# Nanobody substitutions against avian S100A13

The target, avian S100 calcium binding protein A13: MAAAELTELELAIEKLVTTFLSHAGQEGRKGTLTASEFRDLVQLQLPNLMKDVPSLEEKMQELDVNKDEELKFSEYWRLMGELAKAIRREKAGKK

The starting nanobody (VHH): DVQLQASGGGSVQAGGSLRLSCVASQNISIFPLMGWYRQVPGSQRERVALISKEYTLYAGSVEGRFTISRDNAKNSIYLQMNNLKPEDSAVYYCRANKFDSYWGQGTQVTVSS

Predicted complex (target, then binder):
């Protein structure tokens, strides 16, 4: 089966999804990230963008809207939006 | 479909070294996350080492003694295990993750005192 001919933007979206799925469900419920899985994802996949976050535990609590101690895809996606806004702000504000 | 073939286990005395290999049937660059896990009977599998494209993480009990690496040309990841201890004895499994998770068959590591 031939791979879809995705554009560069579509490939970037796919990578965001596959990154979440590759980390999620190893210990907890399928399709969600436990605190441990979230920490691994940040350290292995987002070390540069998340380097200034002083507590990943507090960050996870902030993202975990339903307070079930796991992050579902929608909560991960909200983090992606926060990071995208930070990148845009940095690029727009740079001299 | 992805197949993972783990090898390199064996018996060694404490302080010895072993190198585990895991060969994938596909280009390993497609996996955002690969790693090694281990399991002793009666316990859950525990993470030993993880590798992304550019970064590694280790369990605290093995940091400084074990090194995970990848060789994309050989479609392989490795676990170099130095200064082995009896508590490192376990069945070791390699894993590759994308949409689904793929596991290799186990390879036994036995460290005698």
């Amino acid at each position: 089966m031939a791979a879809a001919e995705l554009t560069e933007l579509e490939l970037a979206i796919e990578k965001l999804v596959t990154t979440f799925l590759s980390h999620a469900g190893q210990e907890g419920r399928k399709g969600t990230l436990t605190a441990s899985e979230f920490r691994d994802l940040v350290q292995l996949q987002l070390p540069n963008l998340m380097k200034d976050v002083p507590s990943l535990e507090e960050k996870m609590q902030e993202l975990d809207v339903n307070k079930d101690e796991e992050l579902k895809f929608s909560e991960y996606w909200r983090l992606m939006g926060e990071l995208a806004k930070a990148i845009r702000r940095e690029k727009a504000g740079k001299k | 479909d992805v197949q993972l073939q783990a090898s390199g286990g064996g018996s060694v005395q404490a302080g010895g070294s072993l190198r585990l290999s895991c060969v994938a049937s596909q280009n390993i660059s497609i996996f955002p996350l690969m790693g090694w896990y281990r399991q002793v009977p009666g316990s859950q599998r525990e993470r030993v080492a993880l590798i992304s494209k550019e970064y590694t993480l280790y369990a605290g009990s093995v940091e400084g003694r074990f090194t995970i690496s990848r060789d994309n040309a050989k479609n392989s990841i490795y676990l170099q295990m130095n200064n082995l201890k009896p508590e490192d004895s376990a069945v070791y499994y390699c894993r590759a993750n994308k949409f689904d998770s793929y596991w290799g068959q186990g390879t036994q590591v036995t460290v005698s005192s």

Numbering is sequential along each chain and follows no antibody scheme. The site on the target spanned two helical stretches, one around T18, L21, S22 and H23, the other around D40, Q43, L44 and Q45, with Q26 and P47 in neighbouring loops.

The binder's CDR1 and CDR3 met the first stretch, while its CDR2 gathered L50, S52, Y55 and L57 around target L44. From the framework, binder Y37 hydrogen-bonded to target Q26, and binder R47 formed a salt bridge with target D40.

All structures and binding effects described here were computed, not measured. Each step made a substitution in the binder and compared the result with the baseline, the best design up to that point.

## 1. S52→F

Predicted affinity fell sharply with S52→F. This CDR2 serine had rested against target L44 and hydrogen-bonded to its backbone. The variant could not be placed reliably on the target, but phenylalanine has no hydroxyl and is probably too bulky for such a close approach.

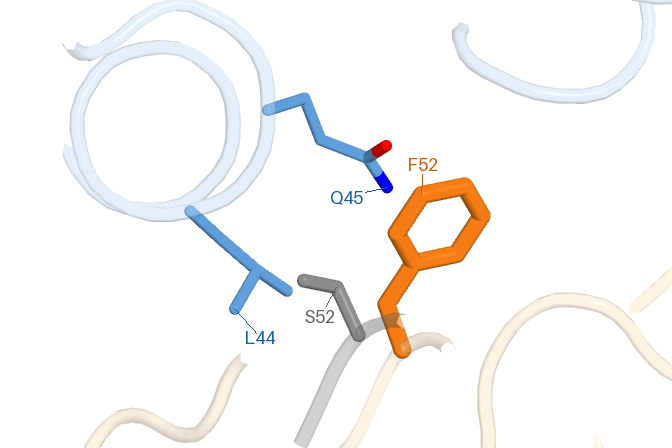
S52→F near target L44 and Q45, with the old side chain in gray, the new one in orange and target residues in blue. These views use one predicted model apiece and draw its polar contacts as dashes; the text counts only contacts that most of the models share.

## 2. S52→T

S52→T lowered predicted affinity. Threonine still touched target L44 but, despite its hydroxyl, made no hydrogen bond to the backbone there. Binder P32 also lost its backbone hydrogen bond to target Q45. The added methyl group may have been enough to disturb the local fit.

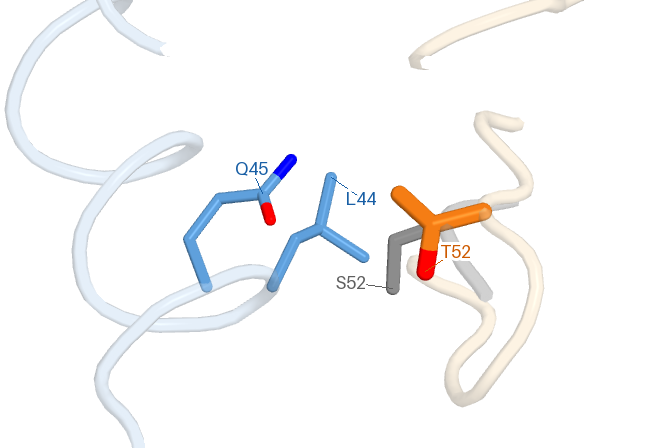
S52→T beside target L44 and Q45.

## 3. Y55→K

With Y55→K, also in CDR2, predicted affinity fell. Lysine lay against target L44 and P47, as tyrosine had. Elsewhere, binder P32 lost its contact with target S22 and its hydrogen bond to Q45, and binder S52 lost its bond to the L44 backbone. The substitution may therefore have shifted how both loops sat.

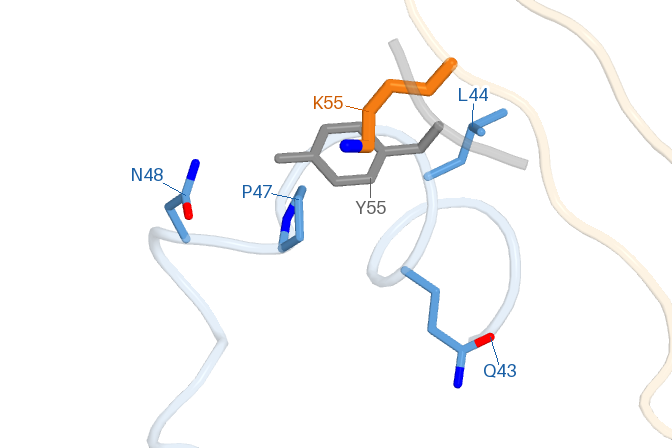
Y55→K with target Q43, L44, P47 and N48.

## 4. S52→V

S52→V brought a large fall in predicted affinity, and no dependable pose emerged. Valine has threonine's branched shape without the hydroxyl that could replace serine's bond to the target L44 backbone. Taken together, the variants at this position suggested a need for something both small and polar, so serine stayed.

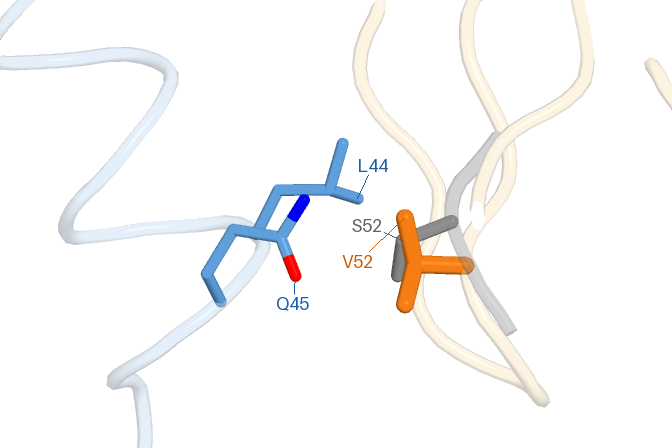
S52→V next to target L44 and Q45.

## 5. N97→H

Replacing N97 in CDR3, as N97→H, cut predicted affinity steeply. Asparagine had sat against target S22 and hydrogen-bonded to its backbone. Histidine can form hydrogen bonds too, but its rigid ring may not have fitted so near the helix. The modelled complex was too uncertain to confirm this.

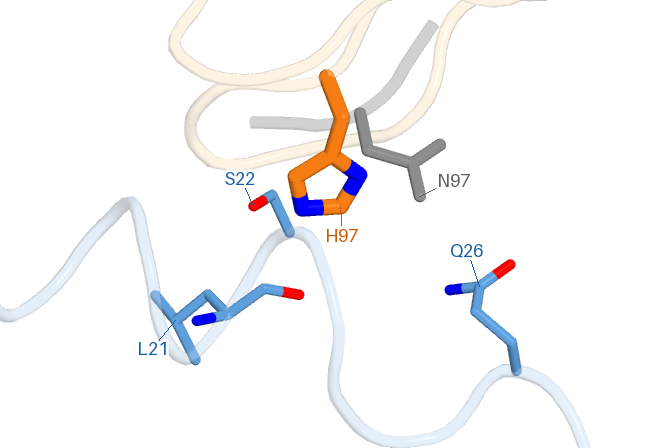
N97→H with target L21, S22 and Q26.

## 6. Y55→W

Predicted affinity dropped a long way with Y55→W. Tyrosine had covered target L44 and P47, a nonpolar patch that might seem to suit tryptophan. The variant had no trustworthy binding geometry, however, and the broad, rigid indole may have been hard to accommodate.

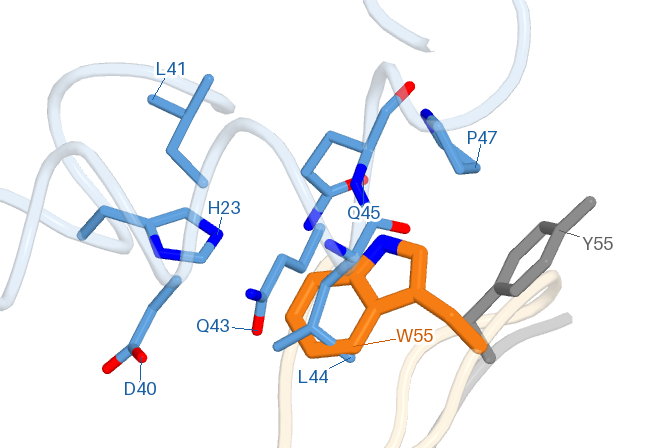
Y55→W laid onto the earlier design's pose, among target H23, D40, L41, Q43, L44, Q45 and P47.

## 7. Y55→V

Y55→V produced a fall in predicted affinity. Valine kept the contact with target L44 but no longer touched P47. It was probably too short to span the patch as tyrosine had.

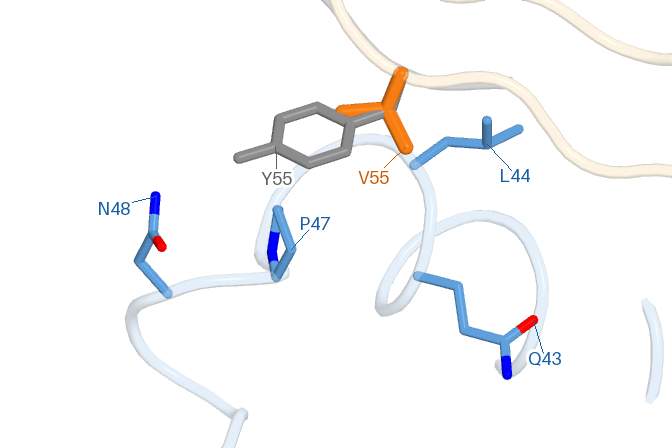
Y55→V near target Q43, L44, P47 and N48.

## 8. Y55→E

Predicted affinity also declined with Y55→E. Glutamate reached both target L44 and P47, so the contacts did not account for the result. Holding a carboxylate against nonpolar groups, with no salt bridge in return, was one possible cost.

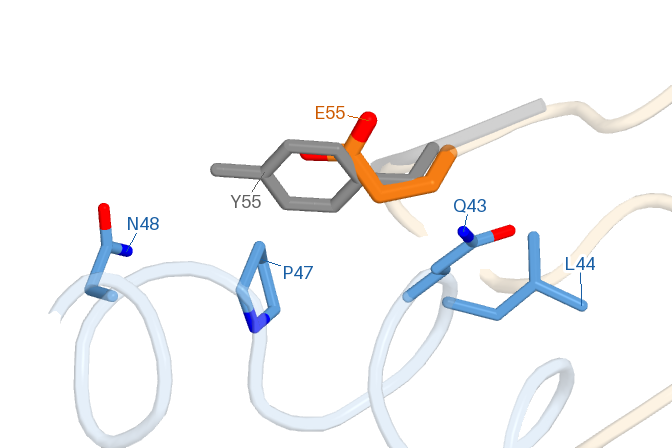
Y55→E alongside target Q43, L44, P47 and N48.

## 9. L50→W

L50→W in CDR2 reduced predicted affinity. Leucine had contacted target D40 and L44, and tryptophan kept both while extending to Q26. Touching more of the target did not help, perhaps because the large ring crowded a space that leucine already filled well.

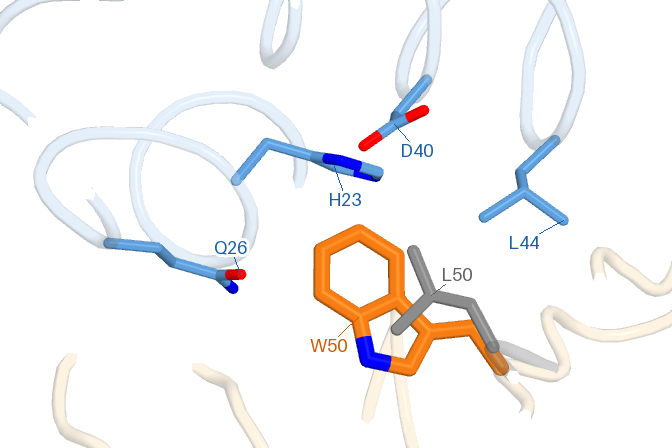
L50→W among target H23, Q26, D40 and L44.

## 10. L33→Y

A steep fall in predicted affinity followed L33→Y. This CDR1 leucine had nestled against target S22 and H23. The tyrosine variant found no convincing pose, so the cause could only be inferred: a long, flat ring may not fit where a compact aliphatic group had sat.

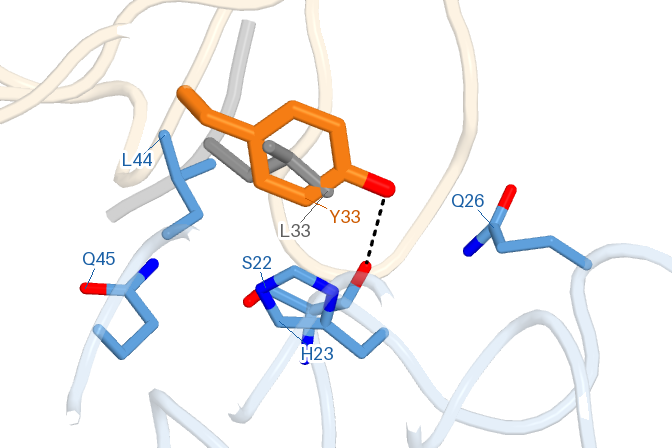
L33→Y with target S22, H23, Q26, L44 and Q45.

## 11. L33→H

L33→H likewise sent predicted affinity far down and left the binder's placement unresolved. Histidine is smaller than tyrosine, so bulk alone was an unlikely explanation. Both are flat and carry polar groups, which suggested that leucine's shape and hydrophobicity mattered against target S22 and H23.

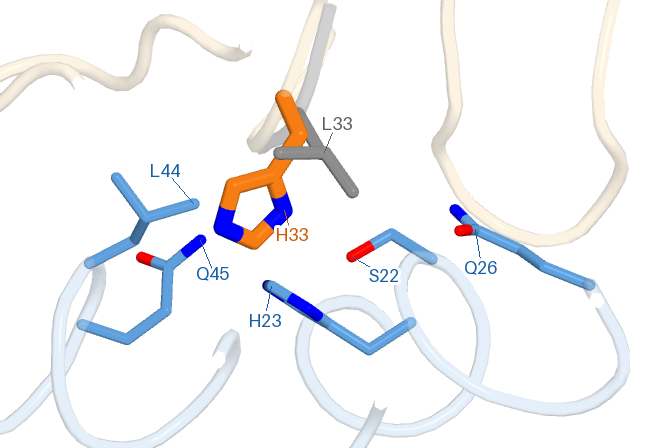
L33→H laid onto the earlier design's pose, near target S22, H23, Q26, L44 and Q45.

## 12. L57→Q

With L57→Q in CDR2, predicted affinity fell heavily. Leucine had lain across target D40, Q43 and L44, and no reliable complex was obtained with glutamine. A neutral amide may have given up nonpolar contact without offering a strong interaction in exchange.

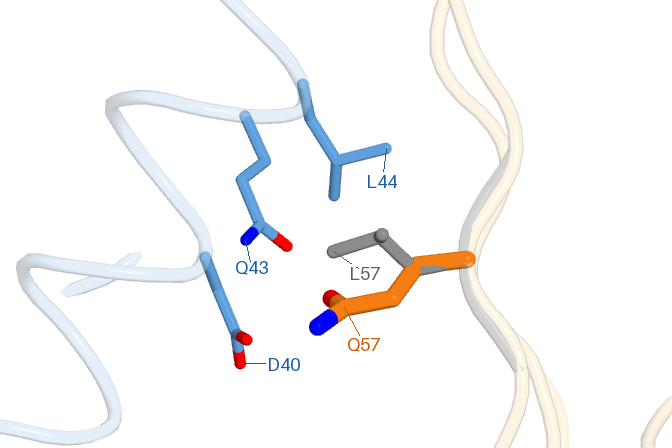
L57→Q laid onto the earlier design's pose, beside target D40, Q43 and L44.

## 13. N97→A

Predicted affinity rose with N97→A, and this design became the baseline. Alanine still touched target S22 but could not keep asparagine's hydrogen bond to its backbone. Binder R95 now bonded to that backbone instead, and binder F99 gained a contact with target E14. Meanwhile, binder P32 lost its contact with S22, and binder K98 its backbone-to-backbone bond to the same residue.

Set beside the histidine result, this suggested that position 97 benefited from being small, which may have let CDR3 settle differently against the helix.

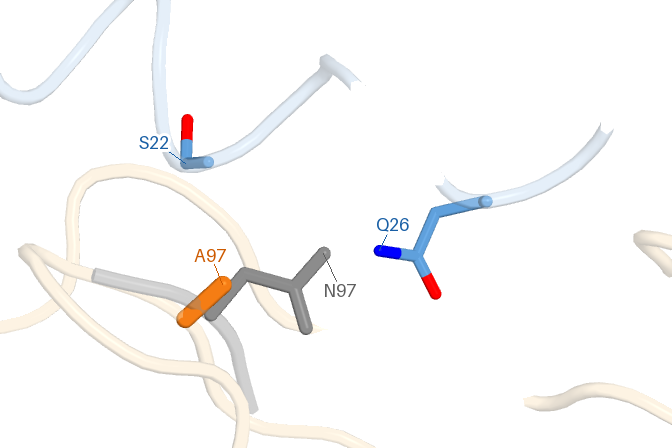
N97→A next to target S22 and Q26.

## 14. P32→V

P32→V, made in CDR1 of the A97 baseline, left predicted affinity essentially unchanged. Proline had touched target T18 and made a backbone hydrogen bond to Q45, whereas valine contacted T18, T19 and S22 without that bond. Binder Y55 gained a hydrogen bond to target N48, while binder S52 lost its bond to the L44 backbone. Gains and losses apparently balanced, and proline was retained.

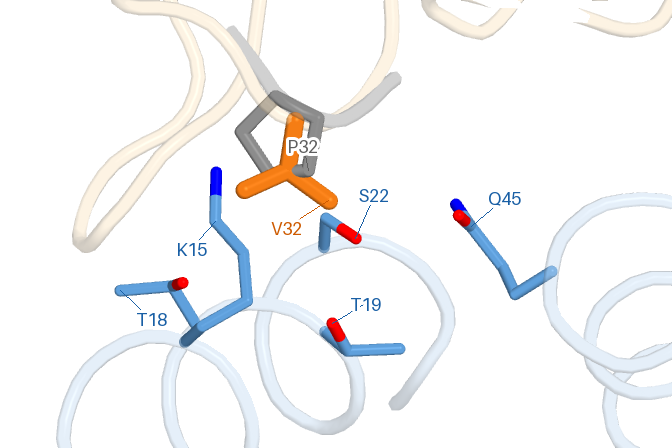
P32→V with target K15, T18, T19, S22 and Q45.

## 15. Y55→F

Y55→F lowered predicted affinity relative to the A97 baseline. Phenylalanine met target L44 and P47 just as tyrosine had, so the contacts offered no explanation. Only the hydroxyl was removed, hinting that a polar tip was useful here.

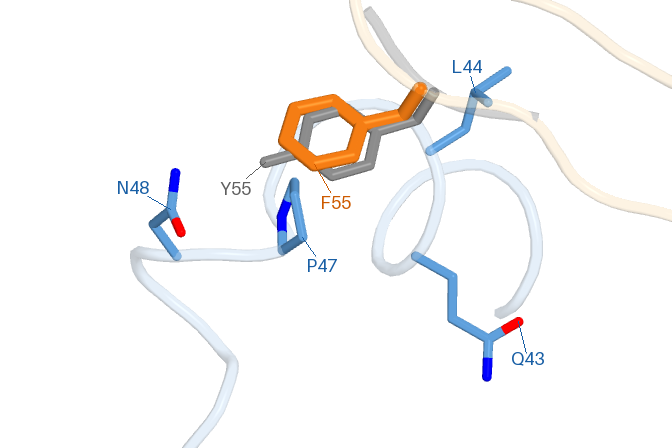
Y55→F beside target Q43, L44, P47 and N48.

## 16. Y55→R

Y55→R raised predicted affinity, and R55 joined A97 in the baseline. Arginine kept tyrosine's contacts with target L44 and P47. Binder P32 lost its contact with target T18 and its hydrogen bond to Q45, and binder S52 lost its bond to the L44 backbone.

These changes did not explain the gain, since lysine had shed the same hydrogen bonds and fared worse, albeit before A97 was introduced. Arginine's flat, polar guanidinium on a flexible stem may have covered the patch in a way the other replacements could not.

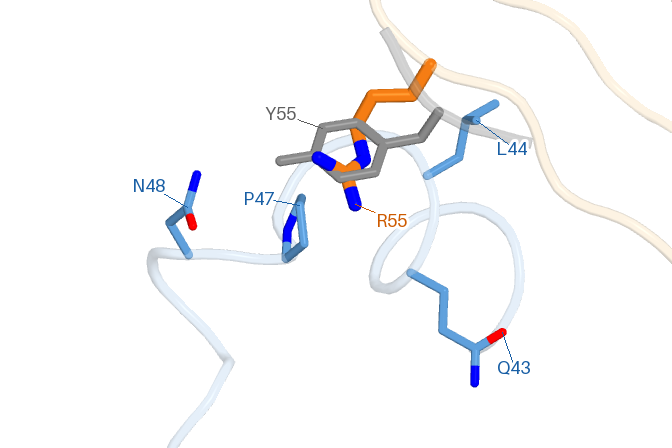
Y55→R near target Q43, L44, P47 and N48.

## 17. L57→K

Predicted affinity held about level with L57→K. Lysine preserved leucine's contacts with target D40, Q43 and L44 and added a salt bridge to D40. Binder P32 regained target T18 and its bond to Q45. Binder S52 recovered its hydrogen bond to the L44 backbone but lost its packing against that residue, and binder R95 lost a hydrogen bond to target Q26.

Lysine's aliphatic stem and charge pairing may have compensated for leucine where glutamine had not, although the baselines differed. With no net gain, L57 stayed.

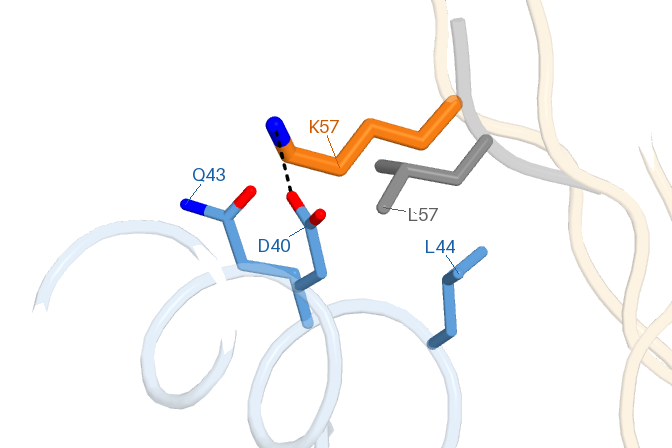
L57→K with target D40, Q43 and L44.

## 18. F99→K

F99→K in CDR3 caused a large fall in predicted affinity and was not kept. Phenylalanine had lain against target E14 and T18, whereas lysine left both and touched L21, forming no salt bridge with E14. The ring's broad nonpolar face probably mattered more than the chance to pair charges.

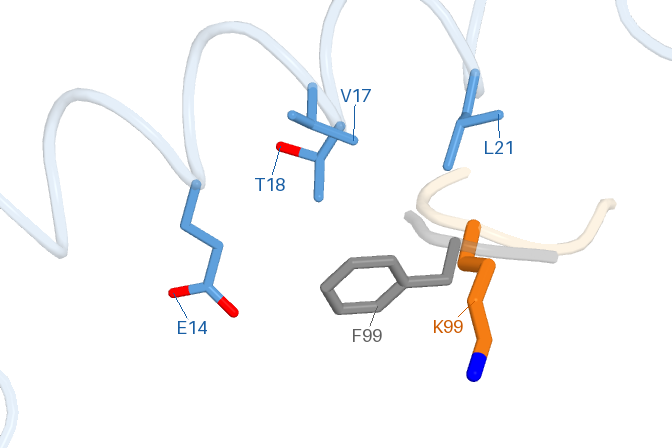
F99→K among target E14, V17, T18 and L21.

## The resulting design

The best design carried Y55→R + N97→A: DVQLQASGGGSVQAGGSLRLSCVASQNISIFPLMGWYRQVPGSQRERVALISKERTLYAGSVEGRFTISRDNAKNSIYLQMNNLKPEDSAVYYCRAAKFDSYWGQGTQVTVSS

Its predicted affinity was far above that of the starting nanobody, though the modelled interface was only moderately certain.

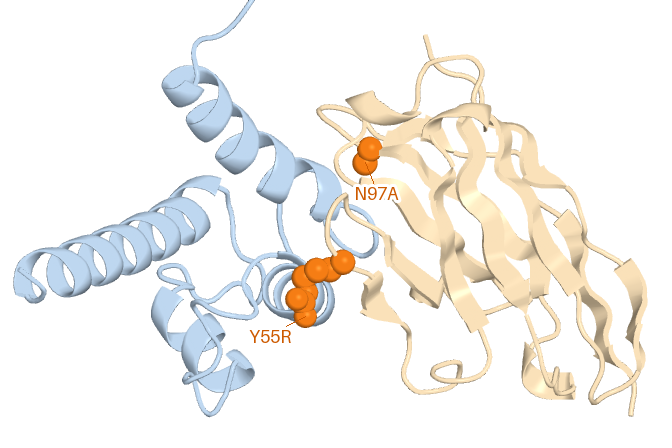
The whole final complex, with the target in pale blue, the binder in pale orange and the side chains that differ from the start as orange spheres.

## What this target wants from a binder

Along the target helix from E14 to H23, the predictions favored nonpolar side chains of the appropriate size: binder L33 against S22 and H23, a small A97 against S22, and an aromatic F99 over E14 and T18. Binder R95 supplied hydrogen bonds to the target S22 backbone and to Q26. Position 32 accepted either proline or valine.

Around target L44, they favored leucine at binder position 50, serine at 52, and leucine or lysine at 57. At 55, arginine did best across target L44 and P47, followed by tyrosine, though reaching both residues was not sufficient in itself. The framework contributed a salt bridge from binder R47 to target D40 and a hydrogen bond from binder Q44 to the target E27 backbone, but neither position was varied.

The predictions argued against rings at binder positions 33 and 97, larger or branched side chains at 52, tryptophan at 50 or 55, glutamine at 57 and lysine at 99. Overall, they appeared to favor a close fit over added bulk, and an extra contact or salt bridge did not guarantee higher predicted affinity.